The target is a globin from Planctomycetota: MLPLGQSDSTPTATIFQRLGGAEPFWRIARAFYGRIDKHTDLRPMFPADLEEPIRNQAEFLMQYFGGPQDYSNRKGHPRLRMRHAPYKIGVAERNWWMDTMRLALEDAAIPEPERGEMIKYFEHVATFLINTD

The starting design is an 80-residue minibinder: SEEEALEEFERRLRESKNKDEFIRIVKEYLRKQGFDPDSPEVRHLLRNFARLIDGGDGSMTFEEAVDFFIFIFRYFYYPQ

The predicted pose of the binder on its target:
């Protein structure tokens, strides 16, 4: 049973591969938007139907972390356009996004070290995209 | 076409050598898309890019930050 060849534990596998495929990313996206749906201050910033945002987030994350290129291959990303964003995203909103994502990773049972690696990436995304004002 | 302009933009960004070159390319593209390159929105975008490189905690190399920007730009800011 014990794998003798496992002494070659140089990790070249992507996070997508290490998590076992697509399902954990769908769990993250559903958990994230489940929390957004209940958040009094944030909910108005999102569309009434969360299905497309969930799909977009799941596919976005899968692709970034080494999975299928479905997100990039779809014509016309569902987008917040720079020139048409209706809401200001400051430090408070960035922090809410990060807190929600951290909780979503826990809800989705994402293990270490993958969870820590993903959080580091999410901190860049949150600062970059949410801190527009 | 819009798609061709976006692909050219991304190619130029990948070929850029430094932050000043990156900034010029981004502003040029956005101006052609109808944005004011000196607007708060563009200023924030470029400031956030600089933070990827200049942040002490988990800073990216310039090349990594450009790749990240290209991916994020298609996801969040791609003109339709």
């Amino acid at each position: 049973m014990l794998p003798l060849g496992q002494s070659d534990s140089t990790p070249t596998a992507t996070i997508f591969q290490r998590l076992g495929g697509a399902e954990p990313f769908w769990r993250i996206a559903r958990a994230f938007y489940g929390r957004i749906d209940k958040h009094t201050d944030l909910r108005p910033m999102f569309p009434a139907d969360l299905e497309e945002p969930i799909r977009n987030q799941a596919e976005f994350l899968m692709q970034y972390f080494g999975g299928p290129q479905d997100y990039s291959n779809r014509k016309g990303h569902p987008r917040l356009r720079m020139r048409h964003a209706p809401y200001k995203i400051g430090v408070a909103e960035r922090n809410w996004w990060m807190d929600t994502m951290r909780l979503a990773l826990e809800d989705a049972a994402i293990p270490e070290p993958e969870r820590g690696e993903m959080i580091k990436y999410f901190e860049h995304v949150a600062t970059f995209l949410i801190n527009t004002d | 076409s819009e798609e061709e302009a976006l692909e050219e933009f991304e190619r130029r960004l990948r070929e850029s050598k430094n932050k000043d070159e990156f900034i010029r390319i981004v502003k040029e593209y956005l101006r052609k898309q109808g944005f004011d390159p000196d607007s708060p929105e563009v200023r924030h975008l470029l400031r956030n890019f600089a933070r990827l490189i200049d942040g002490g905690d988990g800073s990216m190399t310039f090349e990594e930050a450009v790749d990240f920007f290209i991916f994020i730009f298609r996801y969040f800011y791609y003109p339709q």

The binder's third and fourth helices cover a largely nonpolar target surface around F60, Y64, H124, V125 and F128. Two target loops flank it, one around R81 and M82 and the other ending at D133. The structures here are models, so every effect on binding is a prediction.

## Variant 1: L45G/R51K

Binder L45, in helix 3, rests on target M82 and F128, while R51 grazes target T127. The variant ranks lower and yields no reliable binding geometry. Glycine removes a hydrophobic side chain and tends to weaken helices, making it the likelier culprit.

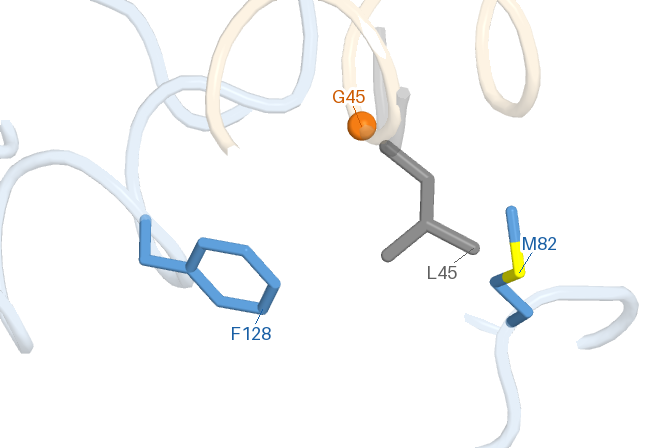
L45G near target M82 and F128, overlaid on the earlier pose, with the old side chain gray, the new residue orange and target residues blue. Only one of the repeated predictions is pictured each time, with dashes for its possible hydrogen bonds; the description keeps to bonds found in a majority of the models.

## Variant 2: V42T/F49Y

Also in helix 3, V42 has no consistent target contact and F49 only brushes target F128. The predicted effect is negative, again without a trustworthy pose. Both substitutions add hydroxyls, which might disturb the binder's own packing.

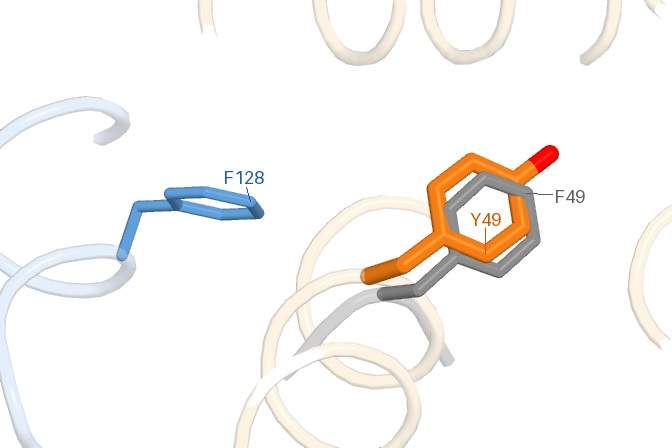
F49Y beside target F128.

## Variant 3: Q33E/I72M

Q33 in helix 2 makes no lasting target contact; I72 in helix 4 lies against target F60 and F128. The ranking is essentially unchanged. The pose shifts, E33 forms a salt bridge with target R79, and M72 keeps only F128, so gains and losses may cancel.

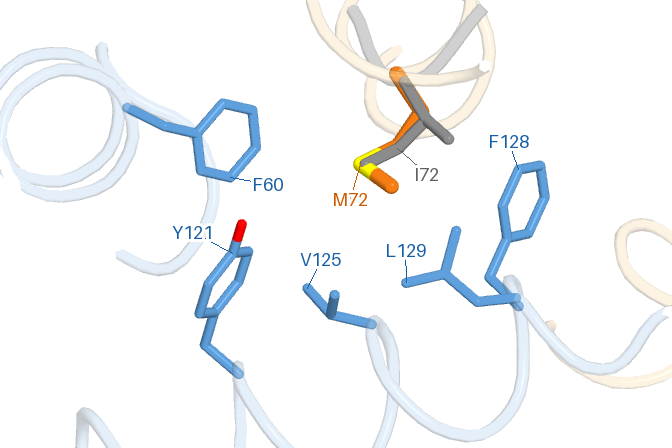
I72M among target F60, Y121, V125, F128 and L129.

## Variant 4: F35Y/P79D

Binder loop residue F35 sits on target M82 and R83, and binder P79 skims R83. This variant is superior by the score and becomes the baseline.

Y35 packs against target L80 and M82 and hydrogen-bonds to their backbone, while binder Y77 gains a backbone hydrogen bond with target R81. D79 only grazes target K75. Tyrosine plausibly drives the gain, since its hydroxyl can engage exposed loop backbone, but it is not tested alone.

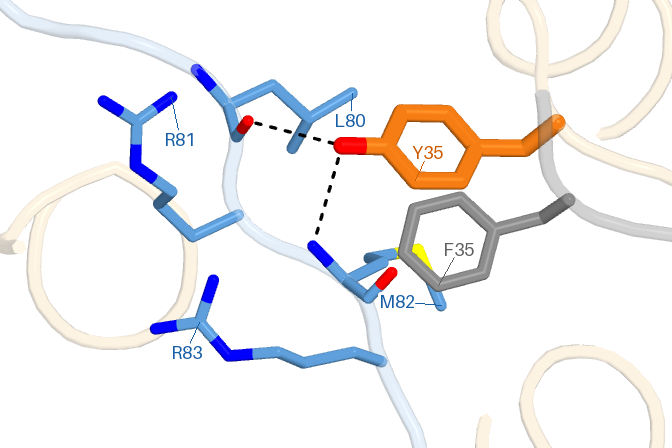
F35Y against target L80, R81, M82 and R83.

## Variant 5: G58N/I72M

Loop residue G58 makes a backbone hydrogen bond to target H124, and I72 now touches target Y121 and F128. The predicted effect is positive, and both substitutions carry forward.

N58 keeps that bond and adds hydrogen bonds to target E123, H124 and the K120 backbone. M72 contacts target V125 and F128. The new amide looks the likelier contributor, given that I72M brought no net gain alongside Q33E.

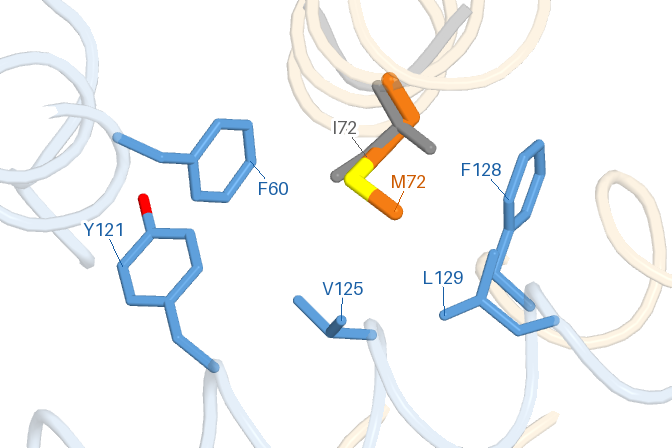
I72M with target F60, Y121, V125, F128 and L129.

## Variant 6: H44N/Y78I

H44 in helix 3 packs against target N131 and T132, hydrogen-bonding to D133 and the N131 backbone. Binder loop residue Y78 covers target P78, R79 and L80. The score is about level, so the baseline stays.

N44 bonds to the target I130 backbone but loses T132 and D133, while I78 keeps tyrosine's partners. Either both substitutions are neutral or they offset each other.

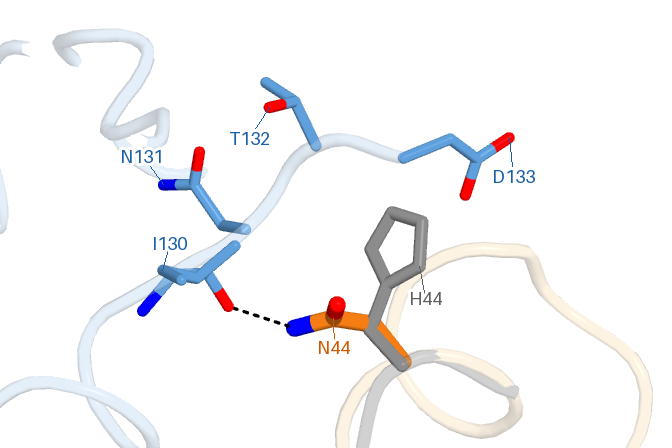
H44N near target I130, N131, T132 and D133.

## Variant 7: H44N

Here only H44, with its contacts to target N131 through D133, is replaced. The variant ranks lower. N44 merely touches N131, probably being too short to reproduce histidine's hydrogen bonds. This suggests that Y78I was compensating in the previous variant.

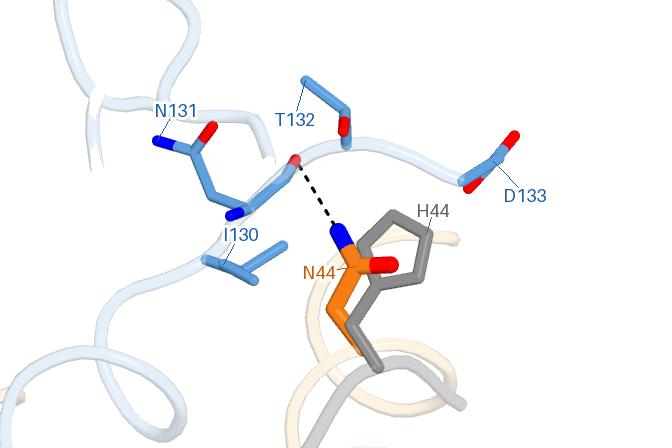
H44N alongside target I130, N131, T132 and D133.

## Variant 8: N48I/Y75F

N48 in helix 3 touches target F128 and hydrogen-bonds to the backbone of F128 and I130. Y75 in helix 4 contacts target F60, Y71 and S72, with hydrogen bonds to Q63 and S72. The predicted effect is strongly negative.

I48 still touches F128, and F75 keeps F60 and Y71, but neither side chain can hydrogen-bond. Losing those polar links is the likely cost, though the two shares cannot be separated.

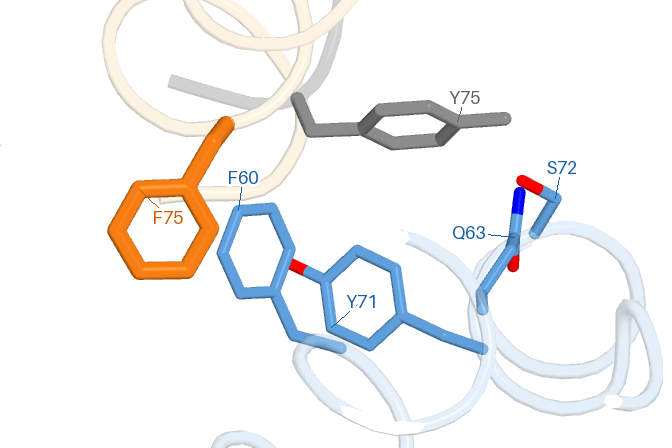
Y75F among target F60, Q63, Y71 and S72.

## Variant 9: F71P/Y78I

Binder F71 in helix 4 meets target F60, Q63 and Y64, while Y78 lies over target P78 through L80. The pair ranks higher and is adopted.

P71 retains F60 and Y64, I78 keeps its loop contacts, and binder E3 reaches target P78. Isoleucine may fit this loop better, consistent with variants 6 and 7. Proline usually strains a helix, and its contribution is unclear. Binder Y75 loses its hydrogen bonds despite the gain, pointing toward N48I as the larger problem in variant 8.

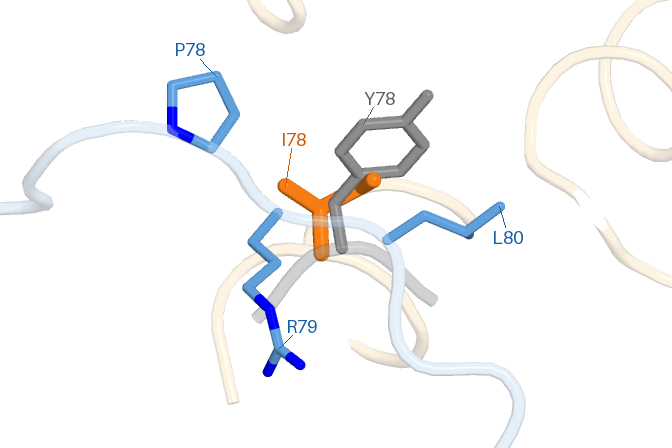
Y78I over target P78, R79 and L80.

## Variant 10: I78E

Binder I78 spans target P78, R79 and L80. Glutamate here is inferior by the score. It keeps only P78 and makes no salt bridge with R79, suggesting that nonpolar packing matters more than the nearby charge.

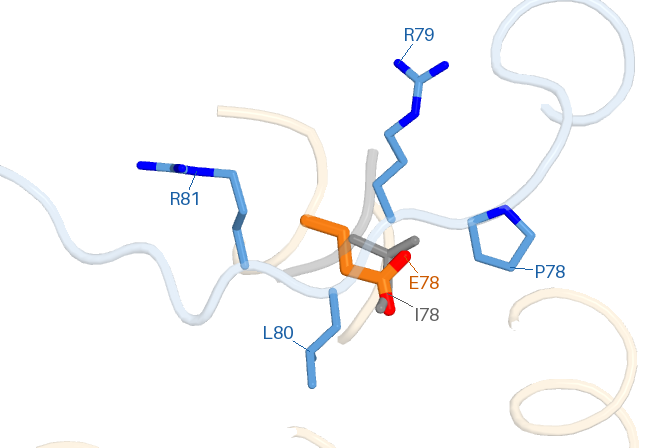
I78E near target P78, R79, L80 and R81.

## Variant 11: R47Y/I78K

R47 in helix 3 hydrogen-bonds to the backbone of target I130 and T132, and I78 covers target P78 through L80. This variant ranks far lower.

Y47 has no stable target contact, and K78, like glutamate, holds only P78. Either charge seems to suit position 78 poorly, and losing arginine's hydrogen bonds probably deepens the drop.

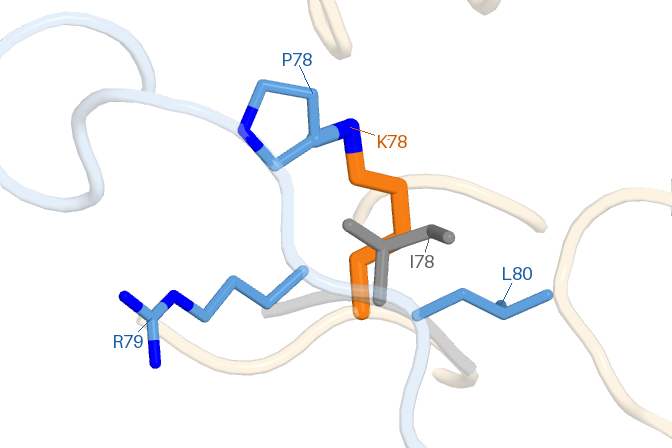
I78K near target P78, R79 and L80.

## Variant 12: E41D/Y77R

E41 in helix 3 hydrogen-bonds to target H84. Y77 in helix 4 leans on target M82 and pairs its backbone with R81. The variant is markedly inferior by the score.

Both replacements make only glancing contact. Aspartate may fall short of H84, while arginine trades an aromatic ring for positive charge beside target R81 and R83.

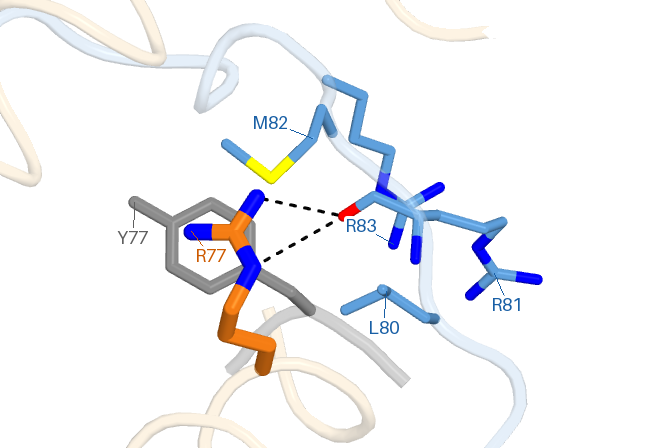
Y77R beside target L80, R81, M82 and R83.

## Variant 13: E3L/R43E

E3 in helix 1 touches target P78, and R43 in helix 3 forms a salt bridge with target D133. The predicted effect is negative.

L3 keeps its contact, but E43 disengages. Binder R47 takes over D133 and gives up its bond to the target T132 backbone. Placing an acid near the target's acidic end is the likelier cause.

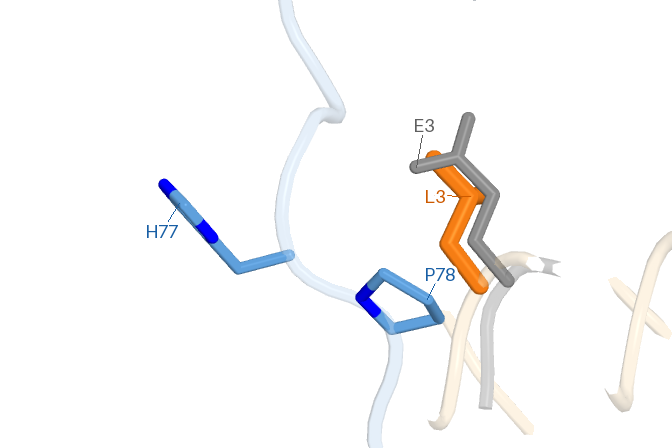
E3L near target H77 and P78.

## Variant 14: M60L

Binder loop residue M60 rests against target H124. Leucine ranks higher and enters the baseline. It keeps H124, and binder R51 gains contact with target T127. The less flexible side chain may seat the loop better, although the contacts change little.

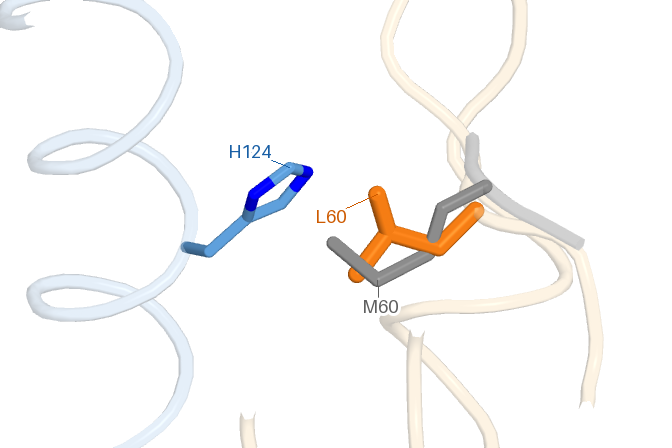
M60L against target H124.

## Variant 15: L6E/Y35L

L6 in helix 1 contacts target P78, while Y35 packs against target L80 and M82 and bonds to their backbone. The result is far inferior by the score.

E6 hydrogen-bonds to target H77 instead. L35 keeps the packing but loses the hydrogen bonds, and binder Y77's backbone link to target R81 disappears. This fits a role for the Y35 hydroxyl, though L6E may also hurt.

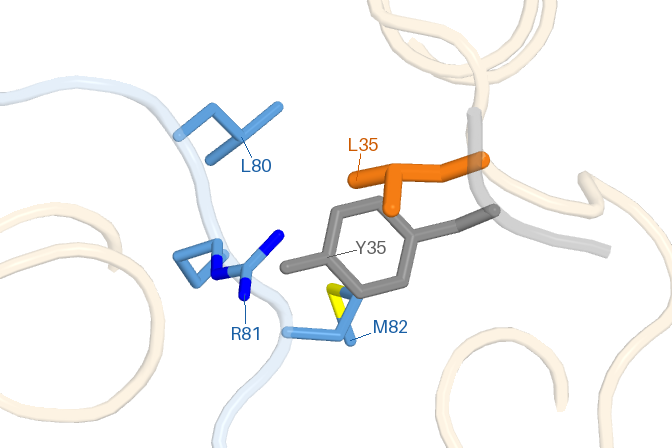
Y35L beside target L80, R81 and M82.

## Variant 16: R47Y/L60N

R47 holds the backbone of target I130 and T132, and binder L60 lies on target H124. The predicted effect is sharply negative.

Y47 again finds no steady partner, N60 hardly reaches H124, and binder N58 loses target K120. Both variants containing R47Y fall steeply, which implicates it, but polarity at position 60 may add to the loss.

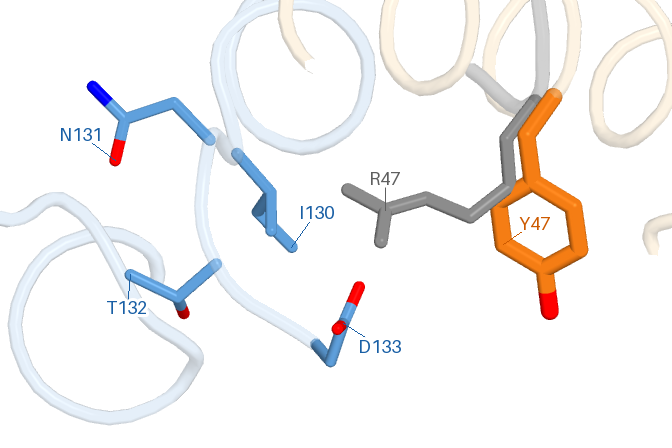
R47Y near target I130, N131, T132 and D133.

## The resulting design

The best design is variant 14, carrying F35Y/G58N/M60L/F71P/I72M/Y78I/P79D: SEEEALEEFERRLRESKNKDEFIRIVKEYLRKQGYDPDSPEVRHLLRNFARLIDGGDNSLTFEEAVDFFIPMFRYFYIDQ

It ranks far higher than the start, and its interface is predicted with confidence.

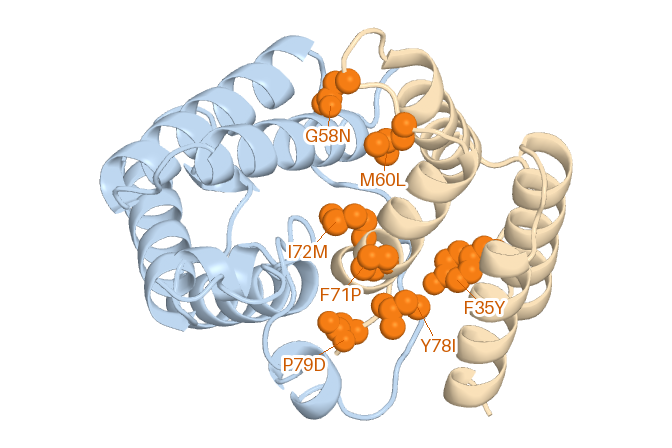
The final complex, with the target pale blue, the binder pale orange and side chains that differ from the start as orange spheres.

## What this target wants

The predictions favor a hydrophobic center. Binder L45, F68, F69, M72 and F76 cover target V125, F128 and L129, while P71 and Y75 meet target F60. Beside target H124, leucine is preferred at binder position 60, with asparagine at 58 supplying hydrogen bonds.

Along target P78 through H84, the models favor tyrosine at binder positions 35 and 77, nonpolar isoleucine at 78 and glutamate at 41. At the target's C-terminal end, they favor side chains that hydrogen-bond to exposed backbone, namely binder H44, R47 and N48, with R43 nearby.

The predictions argue against charge at binder position 78, shortening H44, and removing backbone-binding groups at 35, 47 or 48. Glycine at 45, an acid at 43 and arginine at 77 also look unfavorable, though each was tried only alongside another substitution.